The starting design is a 65-residue minibinder with three helices, set against a PilZ domain-containing protein from Rhizobiaceae.

Target: MQNGKSRHYLAQFYGANDNPQIRLRKANLVARAVYPTAGVKSFASIQVRIVGLHENGATIQSSAIDFLPDHFYLCLGENEIFFTCAKINVLKAEMVVSFSRPEDTFFIETLAKIGLPLATLKRMRGLCPPVIQARMTQNHRRG

Starting design: DEEDERLIEEVLELAKENPGRAMKIIAVYFDQLLEEAGGNPRIRRRLIRLKRAAFRRFRRYLRSR

Predicted starting complex, target first:
């Protein structure tokens, strides 16, 4: 019944036969969806994962996706990056949103390249025993 | 140390691809790492220190251009 709208909007950017300049880029970013509540100047937020990025919108996932209103901010980096978003469609736990203004292509592509360096985080968790930390403190005197 | 340098070099490479938004890219990169670090205070302090070092190094790069 309401099944054509979001497929039509972002489907024009998927392009099953498109060249390697893929319009919707895969992403894996933790973000917050921030929105005003109850007409009072207060805000609520939920955590979402950005799984697709485009200059004109994004796809996001969350188990709390149904709490989001039609308009909200999508925030990265503790208020460093804001996208003003409008809901286009929701299917299960995934939402398609449009941005109020198109974003720069290089910026979108750079954000999509940010990967979680899990191997590095595992090494960091293992490399900070008290002995190693004391040795590093002894050698770090420039601060 | 070498792991810290690899992280800084990785994020600076990303930031140099988009100099107009580089500071935001650095911030988001480290905030993603902080989300994965959870509540471990040693790792969080190390990541915050590396974030500051990445900002300083990128600003120095801009001055030398």
């Amino acid at each position: 019944m309401q099944n054509g709208k979001s497929r039509h909007y972002l489907a024009q950017f998927y392009g099953a036969n498109d060249n390697p300049q893929i319009r919707l880029r895969k992403a894996n970013l933790v973000a917050r969806a921030v929105y005003p509540t109850a007409g009072v100047k207060s805000f609520a937020s939920i955590q979402v994962r950005i799984v697709g990025l485009h200059e004109n919108g994004a796809t996001i996932q969350s188990s709390a996706i149904d709490f989001l209103p039609d308009h909200f901010y999508l925030c990265l980096g503790e208020n460093e990056i804001f996208f003003t978003c409008a809901k286009i469609n929701v299917l299960k736990a995934e939402m398609v949103v449009s941005f109020s203004r198109p974003e720069d292509t290089f910026f979108i592509e750079t954000l999509a390249k940010i990967g979680l360096p899990l191997a590095t985080l595992k090494r960091m968790r293992g490399l900070c025993p008290p002995v190693i930390q004391a040795r590093m403190t002894q050698n770090h005197r420039r601060g | 140390d070498e792991e810290d340098e690899r992280l800084i070099e990785e994020v600076l490479e990303l930031a140099k691809e988009n100099p107009g938004r580089a500071m935001k890219i650095i911030a988001v990169y480290f905030d993603q790492l902080l989300e994965e670090a959870g509540g471990n205070p040693r790792i969080r302090r190390r990541l915050i220190r590396l974030k500051r070092a990445a900002f300083r190094r990128f600003r120095r790069y801009l001055r030398s251009r």

Every structure and outcome here is computed, and no binding has been measured.

Binder helix 1 lies along the target's Lys113, Thr120 and Arg123, and Arg21 in the following loop pairs with the target's Glu103. Helix 2 crosses a largely hydrophobic patch that includes the target's Leu29, Val30, Leu76, Ile81, Phe107 and Ile114. Helix 3 rests on the target's Met124 and Arg125. Each mutant is built from the current lead, initially this design, and compared with it.

## Mutant 1: Leu7His

Leu7His is predicted to weaken binding. Leu7, in binder helix 1, packs against the target's Thr120, whereas histidine leans on Met124 instead. The flatter, more polar ring probably makes a poorer seat for the helix. The starting design remains the current lead.

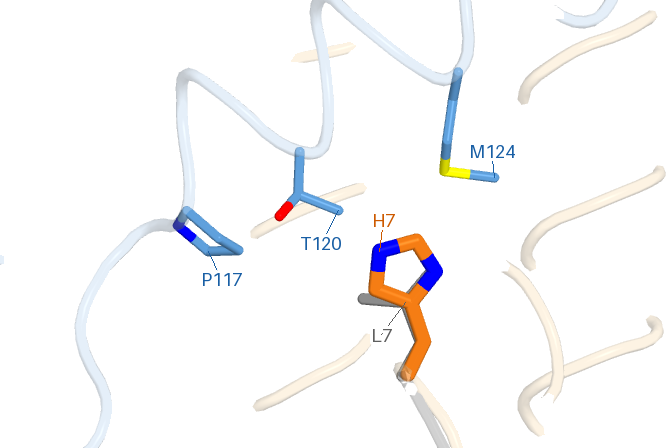
Leu7His near the target's Pro117, Thr120 and Met124, with the old side chain gray, the new one orange and target residues blue. Throughout, dashed lines are the polar contacts of just the one model drawn; some don't hold up in repeat predictions, and the text doesn't count them.

## Mutant 2: Gln32Ile/Leu50Phe

Against the current lead, the Gln32Ile/Leu50Phe mutant's predicted hold on the target is far looser. Gln32, in binder helix 2, lies against the target's Leu29 and Val30 and hydrogen-bonds to the Val30 backbone. Leu50, in helix 3, only grazes the target's Met124. Isoleucine cannot make that hydrogen bond, but the mutant has no reliable pose and the blame cannot be divided.

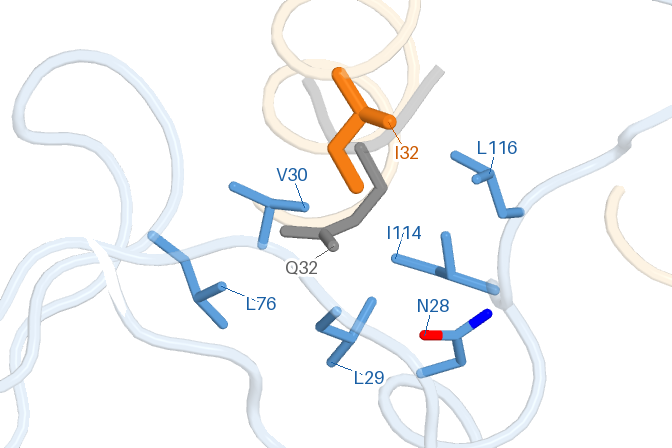
Gln32Ile among the target's Leu29, Val30, Leu76 and Ile114.

## Mutant 3: Leu7Ala/Glu36Ala

Modeling suggests that with Leu7Ala/Glu36Ala the binder loses much of its affinity. Ala7 gives up the target's Thr120 and just brushes Ile114. In helix 2, Glu36 reaches the target's Leu116, Leu118 and Leu121, but alanine keeps only Leu121. The binder shifts, perhaps because both of its first two helices lose support.

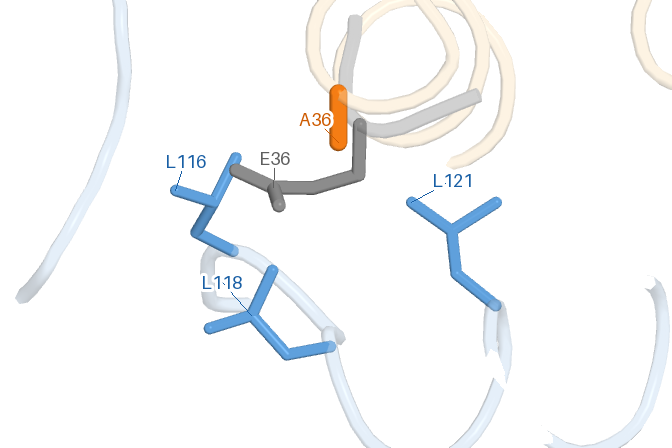
Glu36Ala beside the target's Leu116, Leu118 and Leu121.

## Mutant 4: Tyr29Arg

The Tyr29Arg mutant is predicted to be a weaker binder than the current lead. Tyr29, in binder helix 2, only skims the target's Ile114 and Pro117. Arginine packs against Pro117 and hydrogen-bonds to the target's Gly115 backbone, so the contacts do not explain the loss.

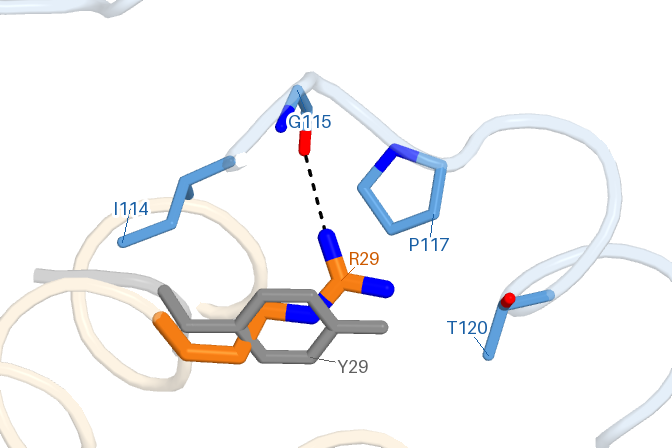
Tyr29Arg near the target's Ile114, Gly115 and Pro117.

## Mutant 5: Gln32Lys

Gln32Lys is expected to leave the binder much less able to bind. Lysine abandons the target's Leu29 and Val30, bonding to the backbone of Asn28 and lying against Ile114 and Gly115. The pose shifts, and binder Ile25 comes off the target's Phe107. A backbone bond elsewhere apparently cannot stand in for the one to Val30.

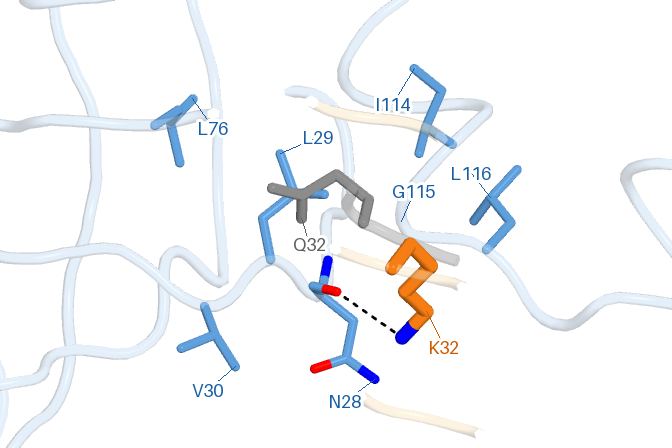
Gln32Lys with the target's Asn28, Val30, Ile114 and Gly115.

## Mutant 6: Gln32Glu/Glu36Ile

Carrying Gln32Glu/Glu36Ile, the binder is predicted to attach about as firmly as before. Glutamate has nearly the shape of glutamine and keeps both the packing on the target's Leu29 and Val30 and the Val30 backbone bond. This suggests that the position needs a hydrogen-bond acceptor at that reach. Ile36 settles against the target's Pro117 and Leu121. With no net gain, the current lead stays.

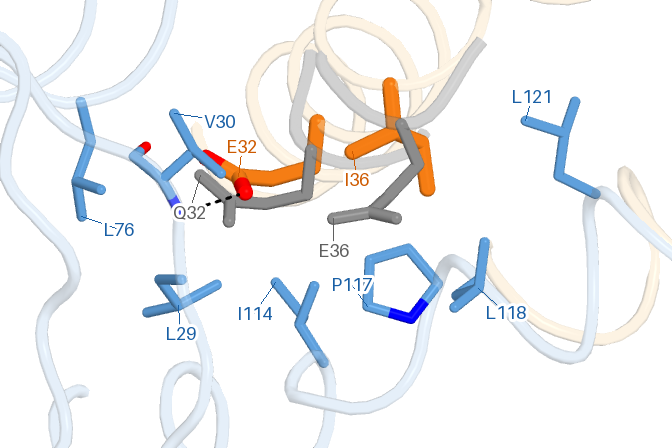
Gln32Glu/Glu36Ile with the target's Leu29, Val30, Pro117 and Leu121.

## Mutant 7: Lys24Phe/Ala37Leu

Lys24Phe/Ala37Leu sharply weakens predicted binding. Both positions are in binder helix 2, where Lys24 rests on the target's Ile81 and Ala37 is just within reach of its Arg125. Either bulkier replacement could crowd its surroundings, but no dependable pose emerges to show it.

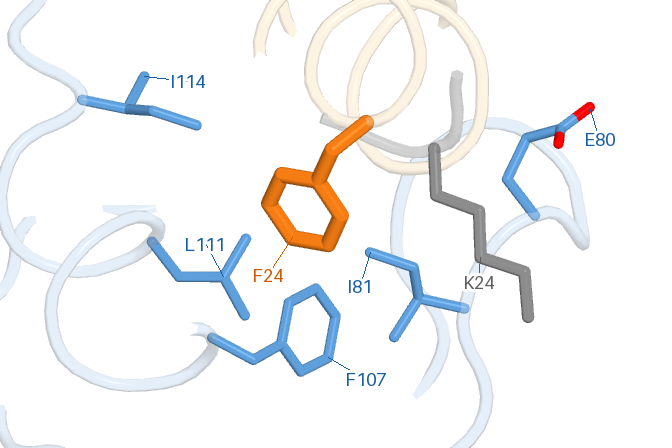
Lys24Phe, with the mutant laid onto the earlier pose, near the target's Glu80, Ile81 and Phe107.

## Mutant 8: Gln32His

Judged against the current lead, the Gln32His mutant's modeled grip is looser. Histidine still touches the target's Leu29, but it bonds to the backbones of Asn28 and Gly115 instead of Val30. Binder Ile25 again leaves the target's Phe107. The loss is milder than with lysine, possibly because the ring preserves some of the original packing.

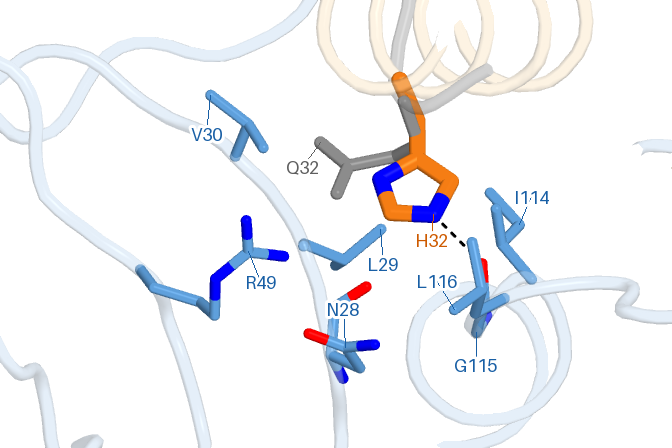
Gln32His with the target's Asn28, Leu29, Val30 and Gly115.

## Mutant 9: Asn18Trp

With Asn18Trp, modeling suggests that the binder loses a great deal of affinity. Asn18, in the loop after helix 1, sits lightly by the target's Asp104, Phe106, Phe107 and Thr110. Tryptophan packs on Phe106 and Thr110 and hydrogen-bonds to the latter, but binder Arg21 loses its salt bridge to the target's Glu103. The large ring may gain its contacts at that neighbor's expense.

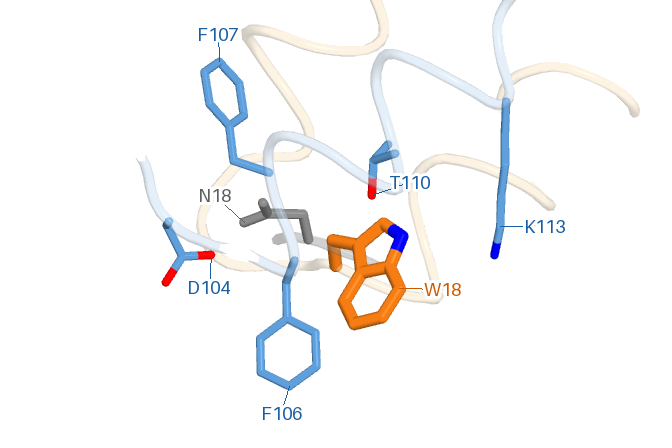
Asn18Trp beside the target's Phe106, Phe107 and Thr110.

## Mutant 10: Leu7Gln/Lys24Ala

Built from the current lead, the Leu7Gln/Lys24Ala mutant is by far the weaker binder in the prediction. Glutamine puts a polar group where leucine meets the target's Thr120, and alanine removes the long chain lying on its Ile81. Either could matter, and the pose is too uncertain to interpret.

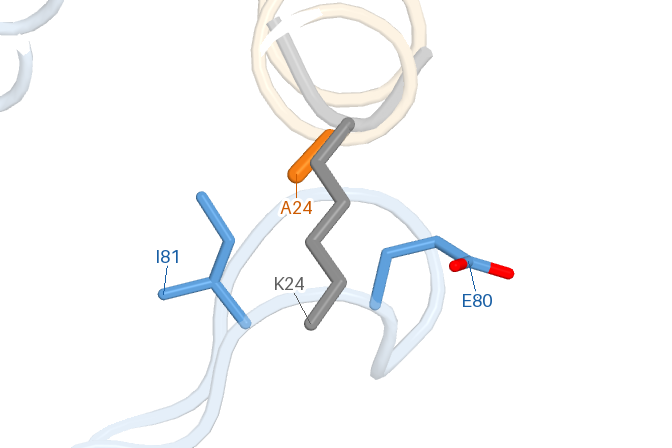
Lys24Ala next to the target's Glu80 and Ile81.

## Mutant 11: Gln32Thr

Gln32Thr is expected to make the binder far less able to bind. Threonine touches the target's Pro117 and loses Leu29 and Val30, while binder Ile25 and Ala27 come away from the target's Phe107 and Glu80. Its hydroxyl can hydrogen-bond, but probably sits too close to the helix to reach the Val30 backbone.

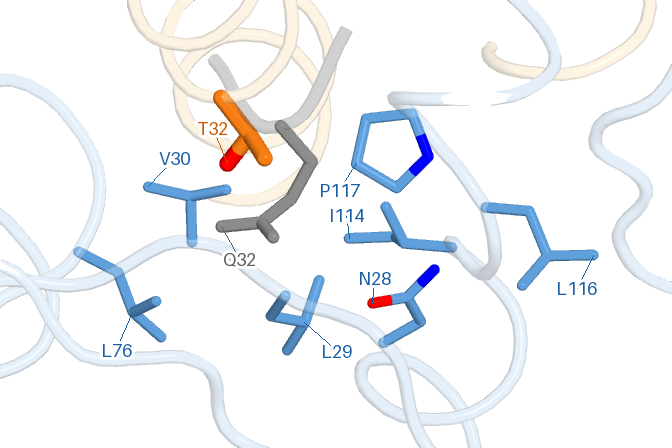
Gln32Thr with the target's Leu29, Val30 and Pro117.

## Mutant 12: Gln32Val/Glu35Gln

With Gln32Val/Glu35Gln, the binder should attach much less firmly, according to the model. Valine keeps the target's Leu29 but has no group to bond with the Val30 backbone, and binder Ile25 loses the target's Phe107. Gln35, a turn further along helix 2, packs on the target's Val30 as glutamate does. Position 32 is the likelier culprit, though this pair cannot prove it.

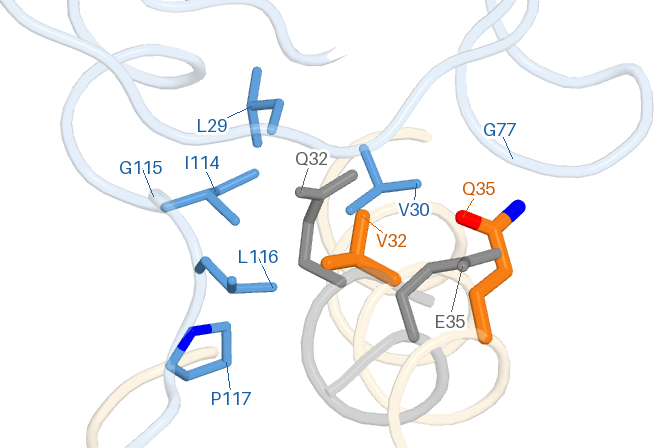
Gln32Val/Glu35Gln near the target's Leu29, Val30 and Ile114.

## Mutant 13: Arg21Phe/Arg46Ile

Arg21Phe/Arg46Ile is predicted to weaken binding greatly. Phe21 keeps the target's Phe107 and adds Asp104, but cannot form arginine's salt bridge with Glu103. In helix 3, Ile46 loses the target's Met124 and only grazes Ile132. The binder shifts, plausibly because both long side chains help to position it.

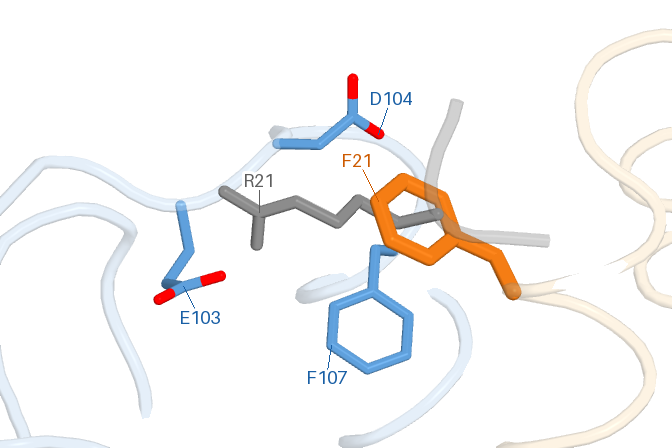
Arg21Phe with the target's Glu103, Asp104 and Phe107.

## Mutant 14: Leu14Phe/Glu35Asp

Next to the current lead, the Leu14Phe/Glu35Asp mutant has a looser computed hold. In binder helix 1, Phe14 keeps leucine's contact with the target's Lys113 and adds Ile114, while Asp35 stays on the target's Val30. The contacts give no clear reason for the decline, although aspartate generally suits a helix less well than glutamate.

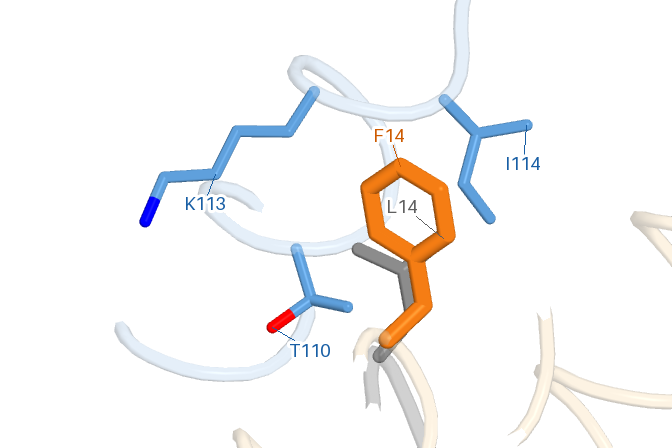
Leu14Phe beside the target's Thr110, Lys113 and Ile114.

## Mutant 15: Glu3Leu

Modeling suggests that Glu3Leu costs the binder much of its affinity. Glu3, near the start of helix 1, packs against the target's Arg123 and forms a salt bridge with it. Leucine finds no lasting partner, the pose shifts, and binder Leu7 leaves the target's Thr120. The charge pair probably pins this end of the helix.

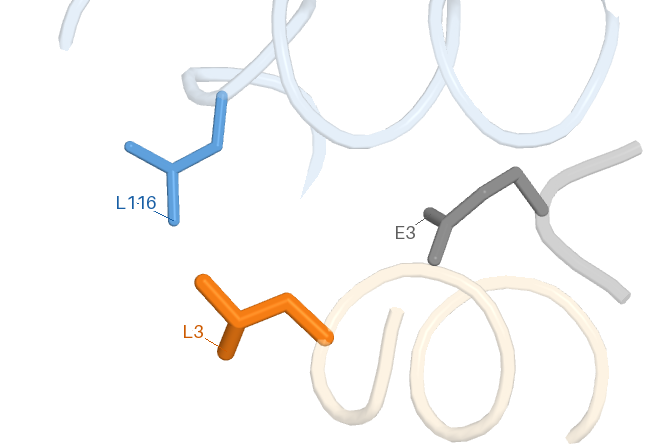
Glu3Leu, with the old binder laid onto the new pose and the target's Leu116 drawn.

## Mutant 16: Glu17Arg/Glu35Ile

The Glu17Arg/Glu35Ile mutant is predicted to be the stronger binder, and it becomes the current lead. At the end of helix 1, Arg17 replaces a salt bridge to the target's Lys113 with a like charge, which looks unhelpful. Ile35 gives the target's Val30 a hydrophobic partner in place of an acid. Binder Ile25 and Tyr29 now pack on the target's Ile114, which Val28 leaves. Ile35 is the easier explanation chemically, but neither edit is tested alone.

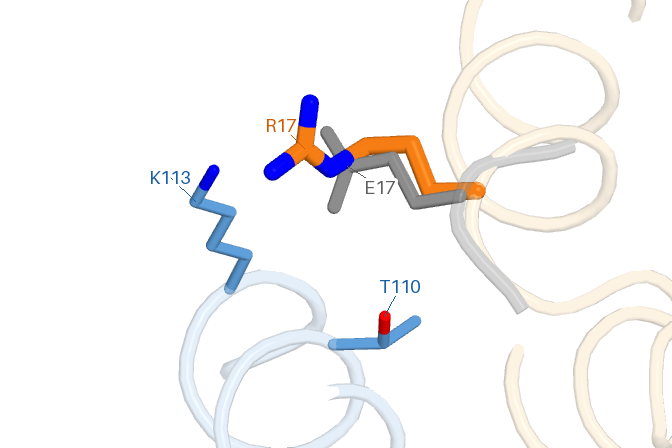
Glu17Arg near the target's Thr110 and Lys113.

## Mutant 17: Asp31His

Asp31His is expected to leave the binder better able to bind, and it is carried forward. Asp31, in helix 2, rests on the target's Gly77 with its negative charge close to Glu78. Histidine packs against both of these loop residues, and relief of the repulsion is a likely source of the gain. Binder Asn18 also settles onto the target's Thr110, and Ile43 onto its Met124.

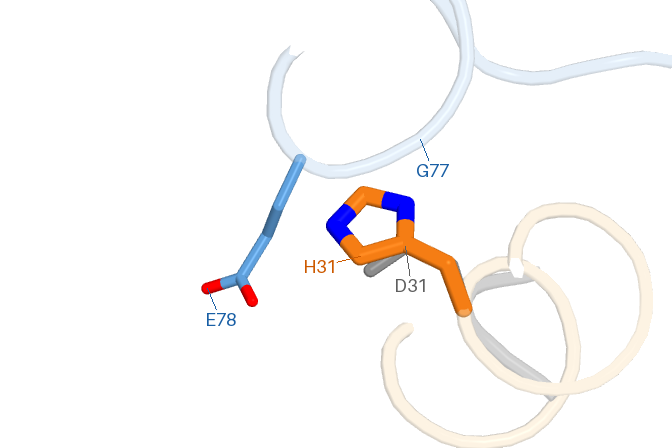
Asp31His against the target's Gly77 and Glu78.

## Mutant 18: Glu10Ala/His31Ser

Carrying Glu10Ala/His31Ser, the binder is predicted to attach with about equal firmness. Glu10, in helix 1, has no persistent contact, whereas in a shifted pose Ala10 packs on the target's Thr110 and Lys113. Ser31 only brushes the target's Gly77. The edits may offset each other, or position 31 may mainly need to avoid a negative charge. The current lead keeps Glu10 and His31.

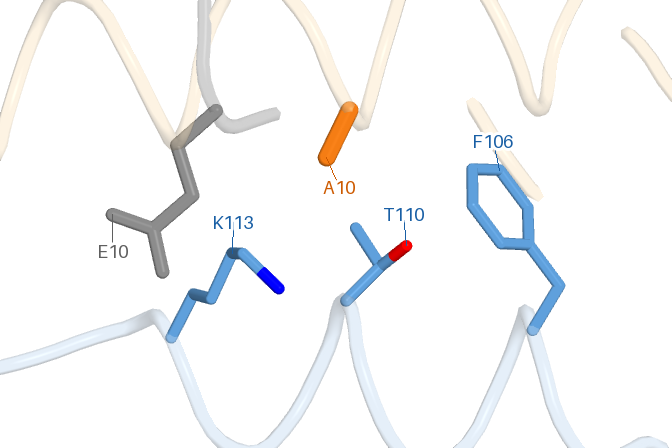
Glu10Ala, with the old binder laid onto the new pose, near the target's Phe106, Thr110 and Lys113.

## Mutant 19: Arg6Ala/Leu7His

Arg6Ala/Leu7His strongly weakens modeled binding. Position 6 has no stable contact with either side chain. Leu7 only lightly touches the target's Thr120 and Met124 in the current lead, yet His7 ends up on Lys113 as the pose shifts, and binder Asn18 loses its hydrogen bond to the target's Thr110. This agrees with Leu7His alone, though losing Arg6 may contribute. Neither edit is kept.

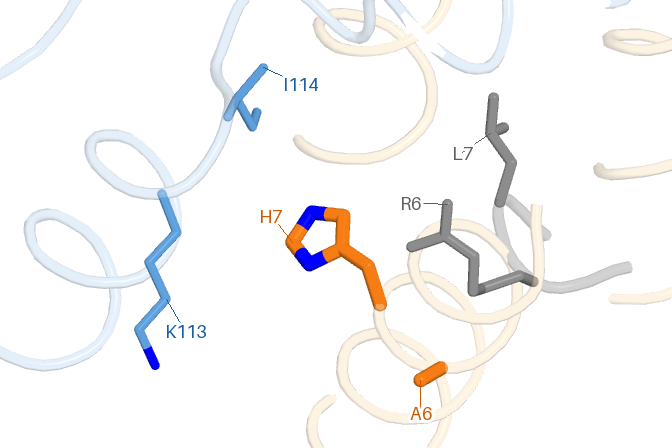
Arg6Ala/Leu7His, with the old binder laid onto the new pose, near the target's Lys113 and Ile114.

## What the predictions favor

The best design overall carries Glu17Arg/Asp31His/Glu35Ile. Its interface is confidently modeled, and it is predicted to bind far better than the starting design.

Final design: DEEDERLIEEVLELAKRNPGRAMKIIAVYFHQLLIEAGGNPRIRRRLIRLKRAAFRRFRRYLRSR

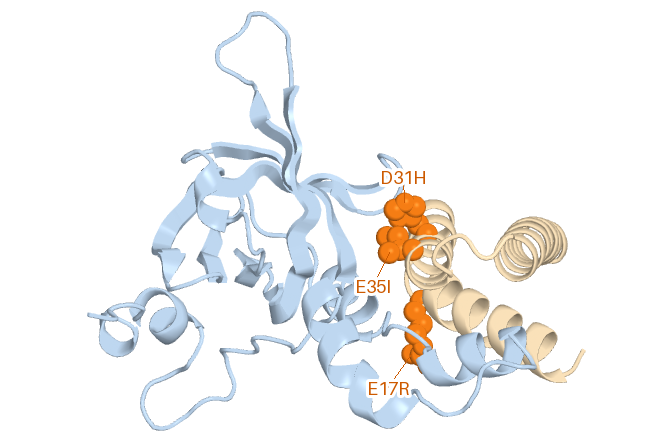
The whole final complex, with the target pale blue, the binder pale orange and the side chains that differ from the start as orange spheres.

Binder helix 2 carries the core of the interface. Lys24, Ile25, Val28 and Tyr29 cover the target's Leu76, Ile81, Phe107 and Ile114. At position 32, the predictions favor glutamine, or apparently glutamate, able to reach the backbone of the target's Val30. Every replacement without that bond fares worse, whether alone or paired. Nearby, they favor a non-acidic residue such as His31 facing the target's Glu78, and probably a hydrophobic one such as Ile35 on its Val30.

Around that core, the predictions favor an acid at binder position 3 for the target's Arg123, leucine at 7, a small polar residue at 18 by the target's Thr110, and arginine at 21 for its Glu103. Ile43 and Leu47 supply hydrophobic cover for the target's Met124. The salt bridge from position 17 to the target's Lys113 appears dispensable, at least alongside Ile35.

Avoid short or branched side chains at 32, an acid at 31, and changes that break the charge pairs at 3 and 21. Be wary of adding large aromatics just to gain contact, since every mutant that introduces phenylalanine or tryptophan is predicted to bind less well, though only Asn18Trp isolates the effect.